A lone tyrosine sits among the leucines and charged side chains of the surface in question, on a biotin-dependent enzyme from Rikenellaceae. The binder is a nanobody, numbered sequentially along its chain. All structures and binding outcomes here are computed, with no measurements behind them.

Target: MSKKEELNPDYTTFIIDDTKYETIVPTKVSNRKAWERPNPNMITSFLPGTILELYVKEGDVVKAGDKLLLFEAMKMHTAITAPFDATVKAIKISTGDKVPKGELLIELK

Starting nanobody: QVQLQESGGGLVQAGGSLRLSCAASGSIPSRYPMTWYRQAPGKQREWVATMFSGGSTEYASSVEGRFTLSRDNAKNTVYLQMNSLKPEDTAVYYCNLEDMRNDYWGQGTQVTVSS

The predicted pose of the binder on its target:
């Protein structure tokens, strides 16, 4: 019996990490040559959506896996989590904000 | 540490009403979201409604218009007012509080709606 598989269909959690979250930038036909990495401290939205909850304030110390905010997209609520141990440097959004894909939400340091 | 205690369940005829309570000790509900889930026998746990820390609420489509969340911050208690109850609302109702790192769950309260 897997204890990790108790998922609520209306709430999901995923880890945001530059290497795990990064969309593949279209290039002509080239394979995976060295491609530019986003700043790993910048937590951005990967879908358009709405900010439902902030779990953190500027200055908070977080550990990898801690929830930073709750995001609603495509009828699903998803917790966006810290990809590594960090301190919250800046919060660029407020609860209730509607954001496009790629919007900077939280900057870590 | 957070502890949650549900109450207010019972047996009611279809069309009736119940009010569930979830009392929290330790962390207060107004700081973190509190959510009601339900689970009928043989079914997966289903999200019902969430009270966000700022006071806004969301409801599953199956209960919207019939169920209403409210809270009393002085008592650290969130209420679920359930009106126009249907037999399909029969379930054990669970309260959940979610902080940055942890989920806390109550033991559940049984709601049974007879036809």
């Amino acid at each position: 019996m897997s204890k990790k598989e108790e998922l609520n269909p209306d709430y999901t959690t995923f880890i945001i990490d530059d290497t795990k979250y990064e969309t593949i930038v279209p290039t002509k036909v080239s394979n995976r040559k060295a491609w530019e990495r986003p700043n790993p401290n910048m937590i951005t939205s990967f879908l358009p959506g709405t900010i439902l909850e902030l779990y953190v304030k500027e200055g908070d110390v977080v550990k990898a896996g801690d929830k930073l905010l709750l995001f609603e997209a495509m009828k699903m609520h998803t917790a966006i989590t810290a990809p590594f141990d960090a301190t919250v440097k800046a919060i660029k959004i407020s609860t209730g904000d509607k954001v496009p894909k790629g919007e900077l939400l939280i900057e870590l340091k | 540490q957070v502890q949650l205690q549900e109450s207010g369940g019972g047996l009611v005829q279809a069309g009736g009403s119940l009010r569930l309570s979830c009392a929290a000790s330790g962390s207060i509900p107004s700081r973190y979201p509190m959510t009601w889930y339900r689970q009928a026998p043989g079914k997966q746990r289903e999200w019902v409604a969430t009270m966000f820390s700022g006071g806004s609420t969301e409801y599953a489509s199956s209960v919207e218009g019939r169920f209403t969340l409210s809270r009393d911050n002085a008592k650290n208690t969130v209420y679920l007012q359930m009106n126009s109850l249907k037999p399909e609302d029969t379930a054990v109702y669970y309260c959940n509080l979610e902080d940055m790192r942890n989920d806390y769950w109550g033991q559940g309260t049984q709601v049974t709606v007879s036809s």

The first candidate is Asn102→Ile, at a CDR3 position with no steady target contact. Its predicted affinity, set against the starting design as running best, comes out far behind. The model cannot place it confidently on the target. No lost contact explains this, though the loop's shape may depend on the asparagine.

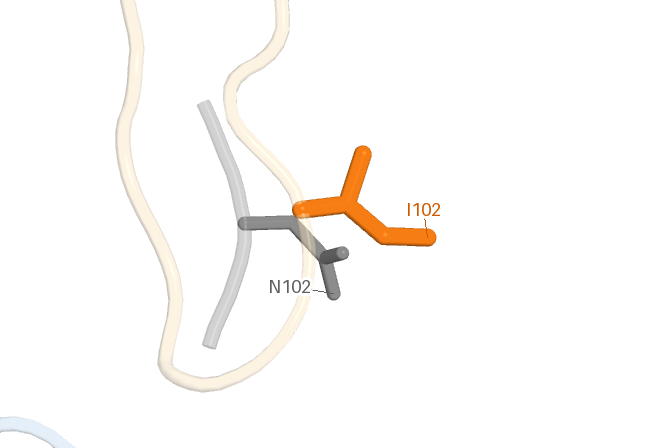
Asn102→Ile, with the old side chain gray and the new one orange; target residues, blue in these close-ups, are too distant to appear. Throughout, dashed lines are the polar contacts of just the one model drawn; only those that persist from model to model count as bonds in the text.

Next is Glu98→Ile/Asp103→Tyr in CDR3. Glu98 hydrogen-bonds to target Tyr55 and forms a salt bridge with Lys67, which Asp103 only grazes. The pair is predicted to make a much poorer binder, and no reliable binding mode emerges. Removing both acids near that lysine is a plausible cause.

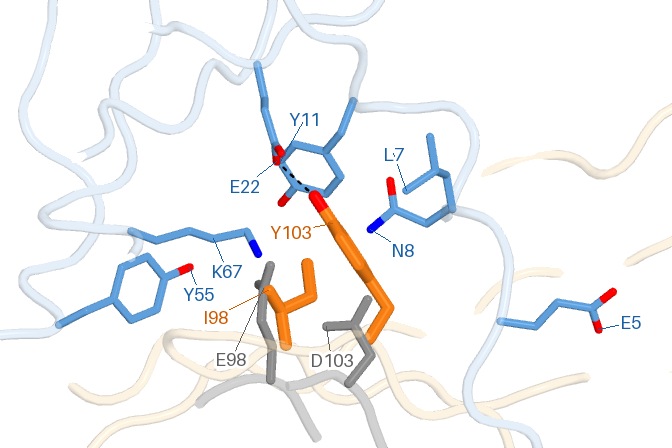
Glu98→Ile/Asp103→Tyr, with target residues including Tyr55 and Lys67.

Tyr32→Asp/Arg101→Tyr replaces a CDR1 ring that brushes target Tyr55 and a CDR3 arginine salt-bridged to target Asp66. What it produces in the model is far weaker binding, with the placement uncertain. Tyrosine cannot keep the salt bridge, but either edit could be responsible.

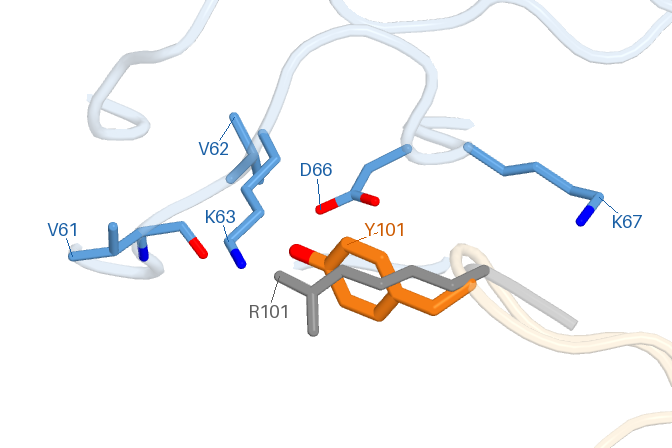
Arg101→Tyr, with target Lys63, Asp66 and Lys67.

Glu98→Lys/Asp103→Gly returns to the two acids beside target Lys67. This sharply weakens predicted affinity and leaves no dependable complex. A lysine facing another lysine would probably turn attraction into repulsion.

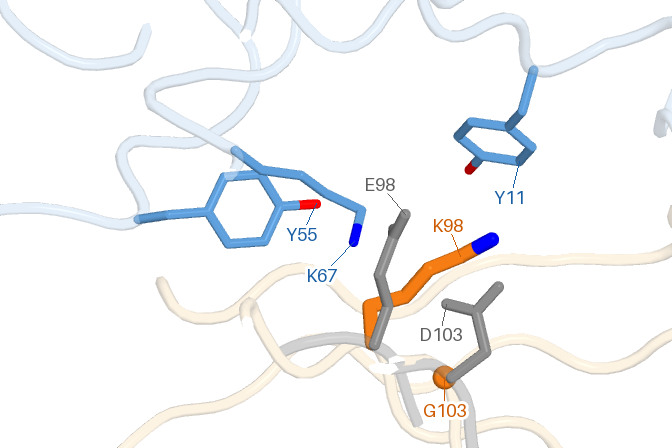
Glu98→Lys/Asp103→Gly, with target Tyr55 and Lys67.

In Ser53→Asn/Glu98→Asp, the CDR2 serine being replaced hydrogen-bonds to target Glu53 through both backbone and side chain, while Glu98 engages Tyr55 and Lys67. Predicted affinity falls far behind the running best, and the docking is unresolved. The charge is preserved, so the shorter acid or the larger amide may have the wrong reach.

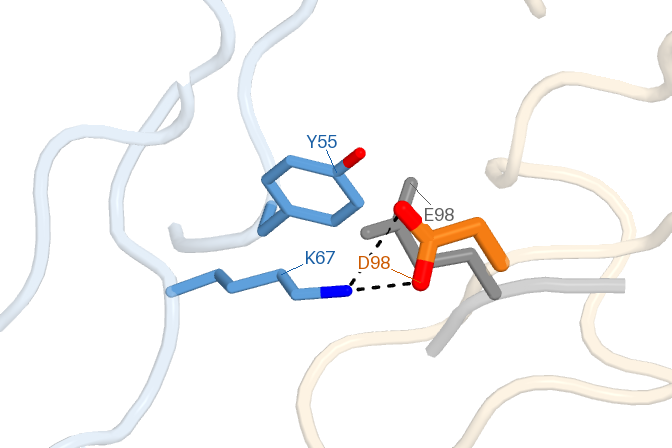
Glu98→Asp, with target Tyr55 and Lys67.

Asn102→Asp/Asp103→Trp changes residues that offer only a light touch on target Lys67, from Asp103. The result is predicted to be a poorer binder, without a trustworthy orientation. Such sparse contacts do little to explain it.

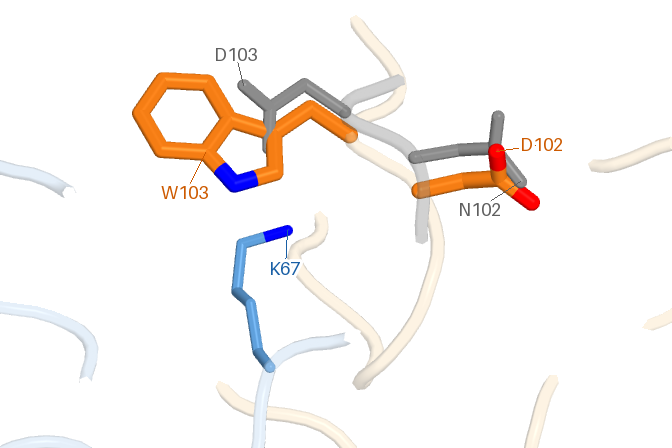
Asn102→Asp/Asp103→Trp, with target Lys67.

Pro33→Tyr alters a CDR1 residue resting against target Glu53 and Tyr55. Modelled binding is weaker, and the complex is uncertain. A large aromatic ring may not fit where the compact proline sits.

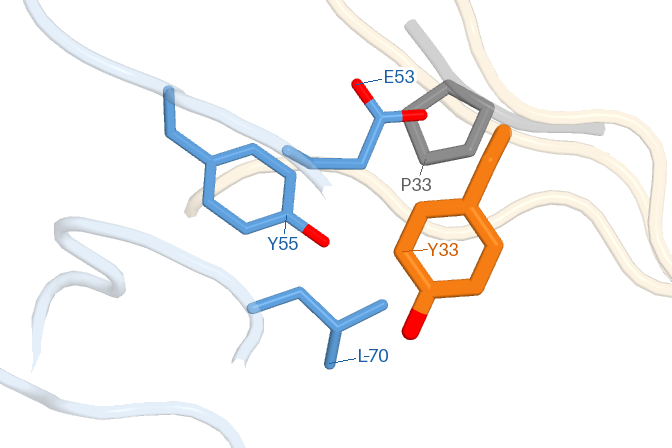
Pro33→Tyr, with target Glu53, Tyr55 and Leu70.

Pro33→Phe/Phe52→Ile changes the same proline along with a CDR2 ring lying on target Leu52 and Leu70. This greatly weakens predicted affinity, and the nanobody finds no convincing position. Crowding at 33 would fit again, although Ile52 may contribute.

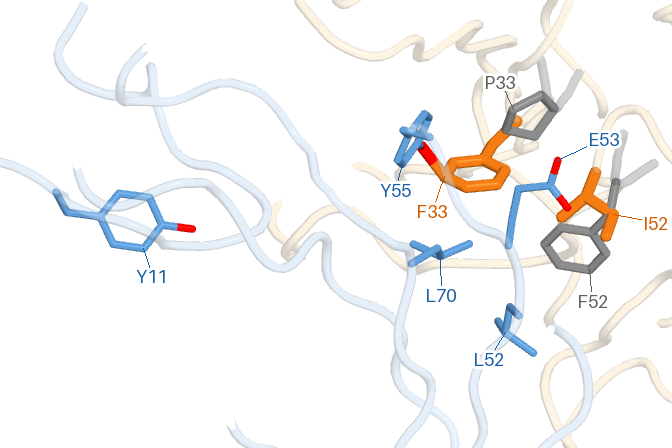
Pro33→Phe/Phe52→Ile, with target Leu52, Glu53, Tyr55 and Leu70.

Tyr32→His/Pro33→Val edits both CDR1 neighbors of target Tyr55, the tyrosine skimming it and the proline packing against it and Glu53. Predicted affinity comes out ahead, making this the running best. Val33 keeps the proline's partners, and His32 grazes Glu53. The nanobody shifts: its Arg31 now lies against Tyr55 and hydrogen-bonds to the Val56 backbone, while its Glu98 loses the hydrogen bond to Tyr55. A compact side chain seems to suit position 33, but the two edits cannot be separated.

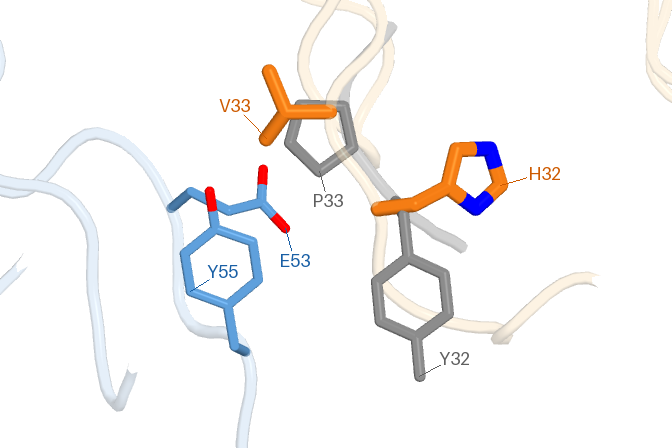
Tyr32→His/Pro33→Val, with target Glu53 and Tyr55.

Met100→Ile/Arg101→Tyr is made on that design. Met100 packs against target Val56 and Asp66 and shares a backbone hydrogen bond with Lys67, and Arg101 pairs with Asp66. The prediction is a much poorer binder. It docks differently, with Ile100 against target Lys98, Val99 and Pro100, and Tyr101 making no lasting contact. CDR3 has apparently lost its anchorage around Asp66.

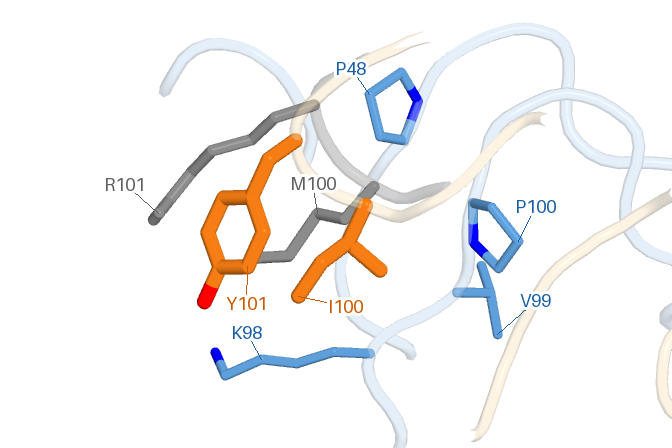
Met100→Ile/Arg101→Tyr, with target Pro48, Lys98, Val99 and Pro100.

Glu58→Arg reverses a CDR2 charge that sits near target Glu72 and hydrogen-bonds to His77. Predicted binding is essentially unaltered, so Glu58 stays. Arg58 forms a salt bridge with Glu72 and packs on His77, and binder Arg31 adds a hydrogen bond to the Leu54 backbone. Why these bring no gain is unclear; an exposed ion pair may barely repay the cost of shedding water.

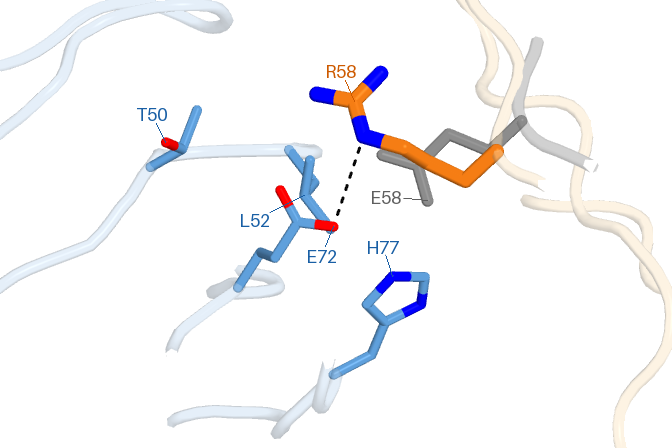
Glu58→Arg, with target Glu72 and His77.

Pro29→Ala/Thr50→Ile changes a CDR1 and a CDR2 residue, neither in steady contact with the target. The pair improves predicted affinity and is carried forward. Ala29 stays clear of the target, while Ile50 just reaches His77. Extra nonpolar surface by that ring could help, as could a freer CDR1.

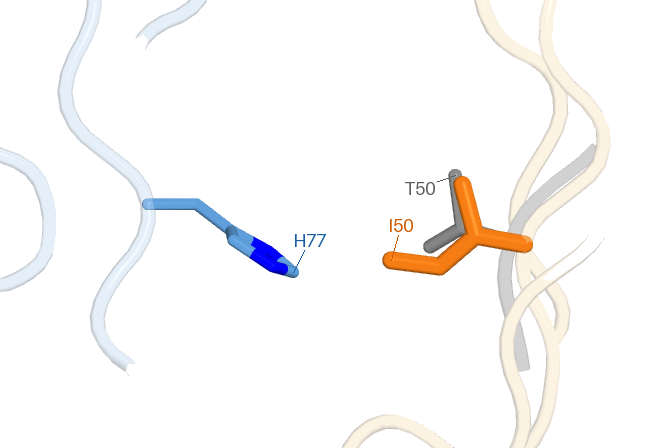
Thr50→Ile, with target His77.

Asp99→Thr/Met100→Arg replaces two residues whose backbones hydrogen-bond to target Lys67, with Met100 also touching Val56 and Asp66. Predicted affinity comes out behind the running best. Both backbone bonds survive, and Arg100 forms a salt bridge with target Asp60 but leaves Val56. Binder Asp103 also pairs with Lys67, among other added contacts, so the contacts alone do not account for the decline.

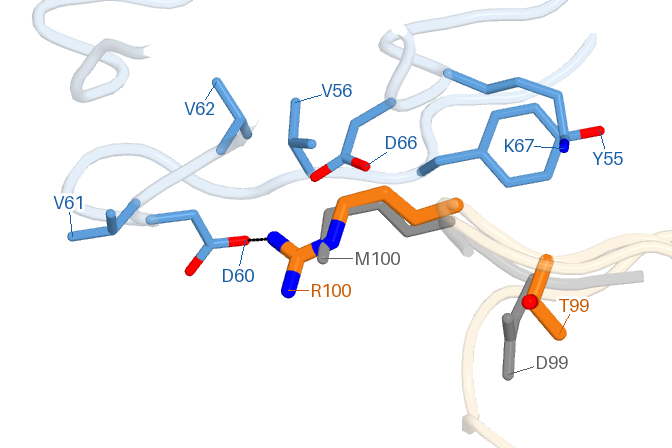
Asp99→Thr/Met100→Arg, with target Val56, Asp60, Asp66 and Lys67.

Phe52→Ala removes the ring resting on target Leu52. It is predicted to give a better binder and becomes the running best. Ala52 only skims Leu52 and Glu53, but binder Ile50 now packs against His77, and framework Trp47 lies against target Lys75 and hydrogen-bonds to its backbone. The ring was probably holding this side of the nanobody away from the target.

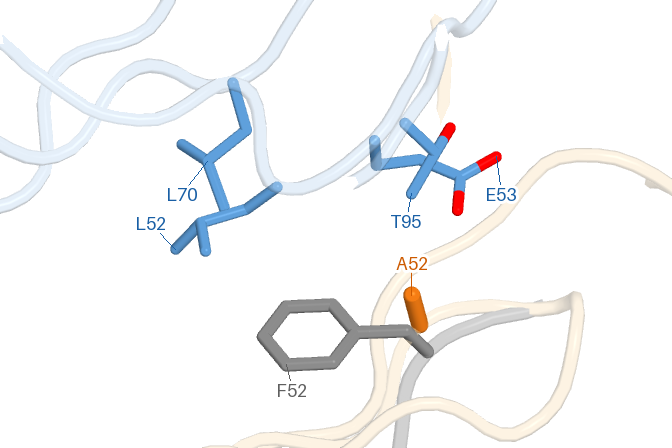
Phe52→Ala, with target Leu52, Glu53 and Leu70.

Ile50→Thr/Arg101→Asn replaces the residues packing on target His77 and salt-bridging to Asp66, respectively. Modelled binding is far weaker, with no credible docking. Earlier designs dock with Thr50, which casts suspicion on losing Arg101, though that edit is never tested alone.

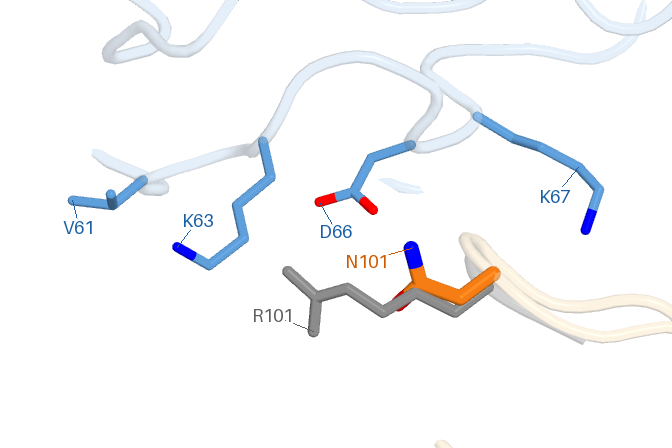
Arg101→Asn, with target Lys63, Asp66 and Lys67.

In Arg31→Lys/Met100→Leu, the original arginine lies on target Tyr55 and hydrogen-bonds to the Leu54 and Val56 backbones, while the methionine contacts Asp66 and Lys67. The pair weakens predicted affinity. Leu100 keeps those contacts, but Lys31 retains only the packing. Binder Trp47 also loses its hydrogen bond to Lys75, and Glu98 its packing on Tyr55. Lysine probably cannot span backbone carbonyls as arginine's broad guanidinium does.

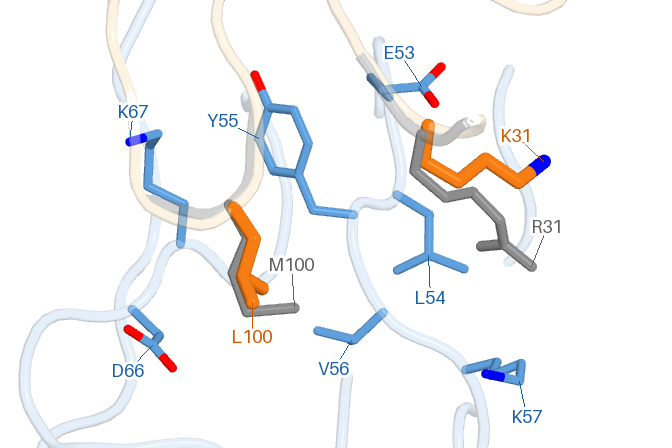
Arg31→Lys/Met100→Leu, with target Leu54, Tyr55, Val56, Asp66 and Lys67.

Ser53→Ile/Gly54→Asn changes the serine hydrogen-bonded to target Glu53 and the glycine grazing it. Predicted affinity lands far behind the running best. Ile53 keeps the backbone bond and packs on Glu53 and Tyr55, but has no hydroxyl to offer the acid, and Asn54 hardly touches it. The binder also loses Arg31's packing on Tyr55, Val33's on Leu70 and Trp47's hydrogen bond to Lys75, suggesting that added bulk unseats it.

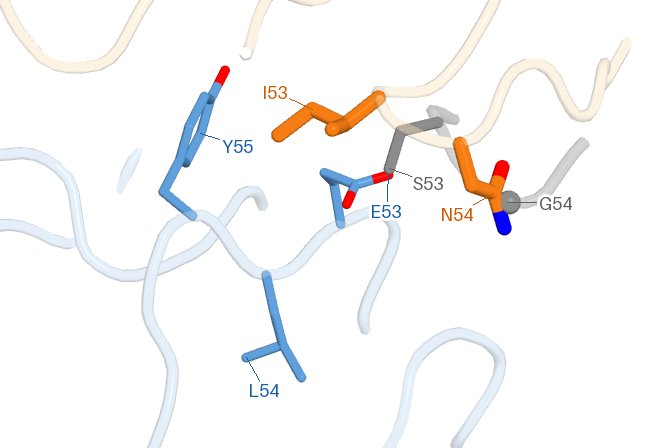
Ser53→Ile/Gly54→Asn, with target Glu53, Leu54 and Tyr55.

The overall best carries Pro29→Ala/Tyr32→His/Pro33→Val/Thr50→Ile/Phe52→Ala. It is predicted to bind far better than the starting design, with a confidently modelled interface.

Final nanobody: QVQLQESGGGLVQAGGSLRLSCAASGSIASRHVMTWYRQAPGKQREWVAIMASGGSTEYASSVEGRFTLSRDNAKNTVYLQMNSLKPEDTAVYYCNLEDMRNDYWGQGTQVTVSS

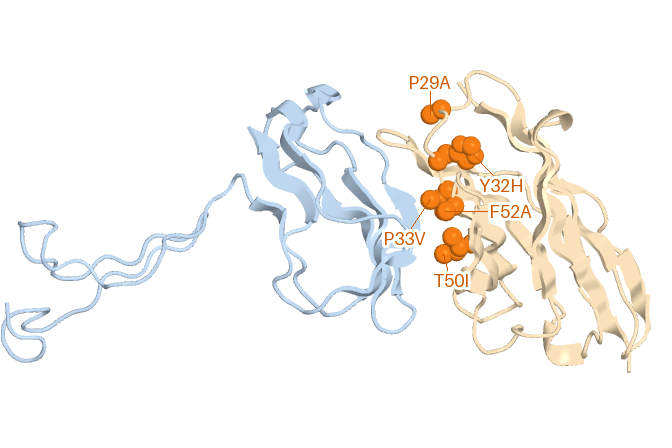
The final complex, with the target pale blue, the binder pale orange and side chains differing from the start as orange spheres.

Around target Glu53, Tyr55 and Leu70, the predictions favor a compact nonpolar binder residue such as Val33, a small hydrogen-bond donor such as Ser53, and Arg31 reaching the Leu54 and Val56 backbones. At target Asp66 and Lys67, they favor Glu98 beside the lysine, backbone hydrogen bonds from positions 99 and 100, and Arg101 paired with the aspartate. Toward target Lys75 and His77, they favor a small residue at 52, with Trp47 and Ile50 packing closely and the Tyr59 backbone hydrogen-bonding to Lys75.

The predictions argue against aromatics at 33, bulk at 53 and replacing Asn102. They also favor keeping Arg31, Glu98, Met100 and Arg101, although the evidence for these and for Ser53 comes from paired edits. New salt bridges to target Glu72 or Asp60 come with no predicted gain, so a close fit appears to matter more here than extra charge pairs.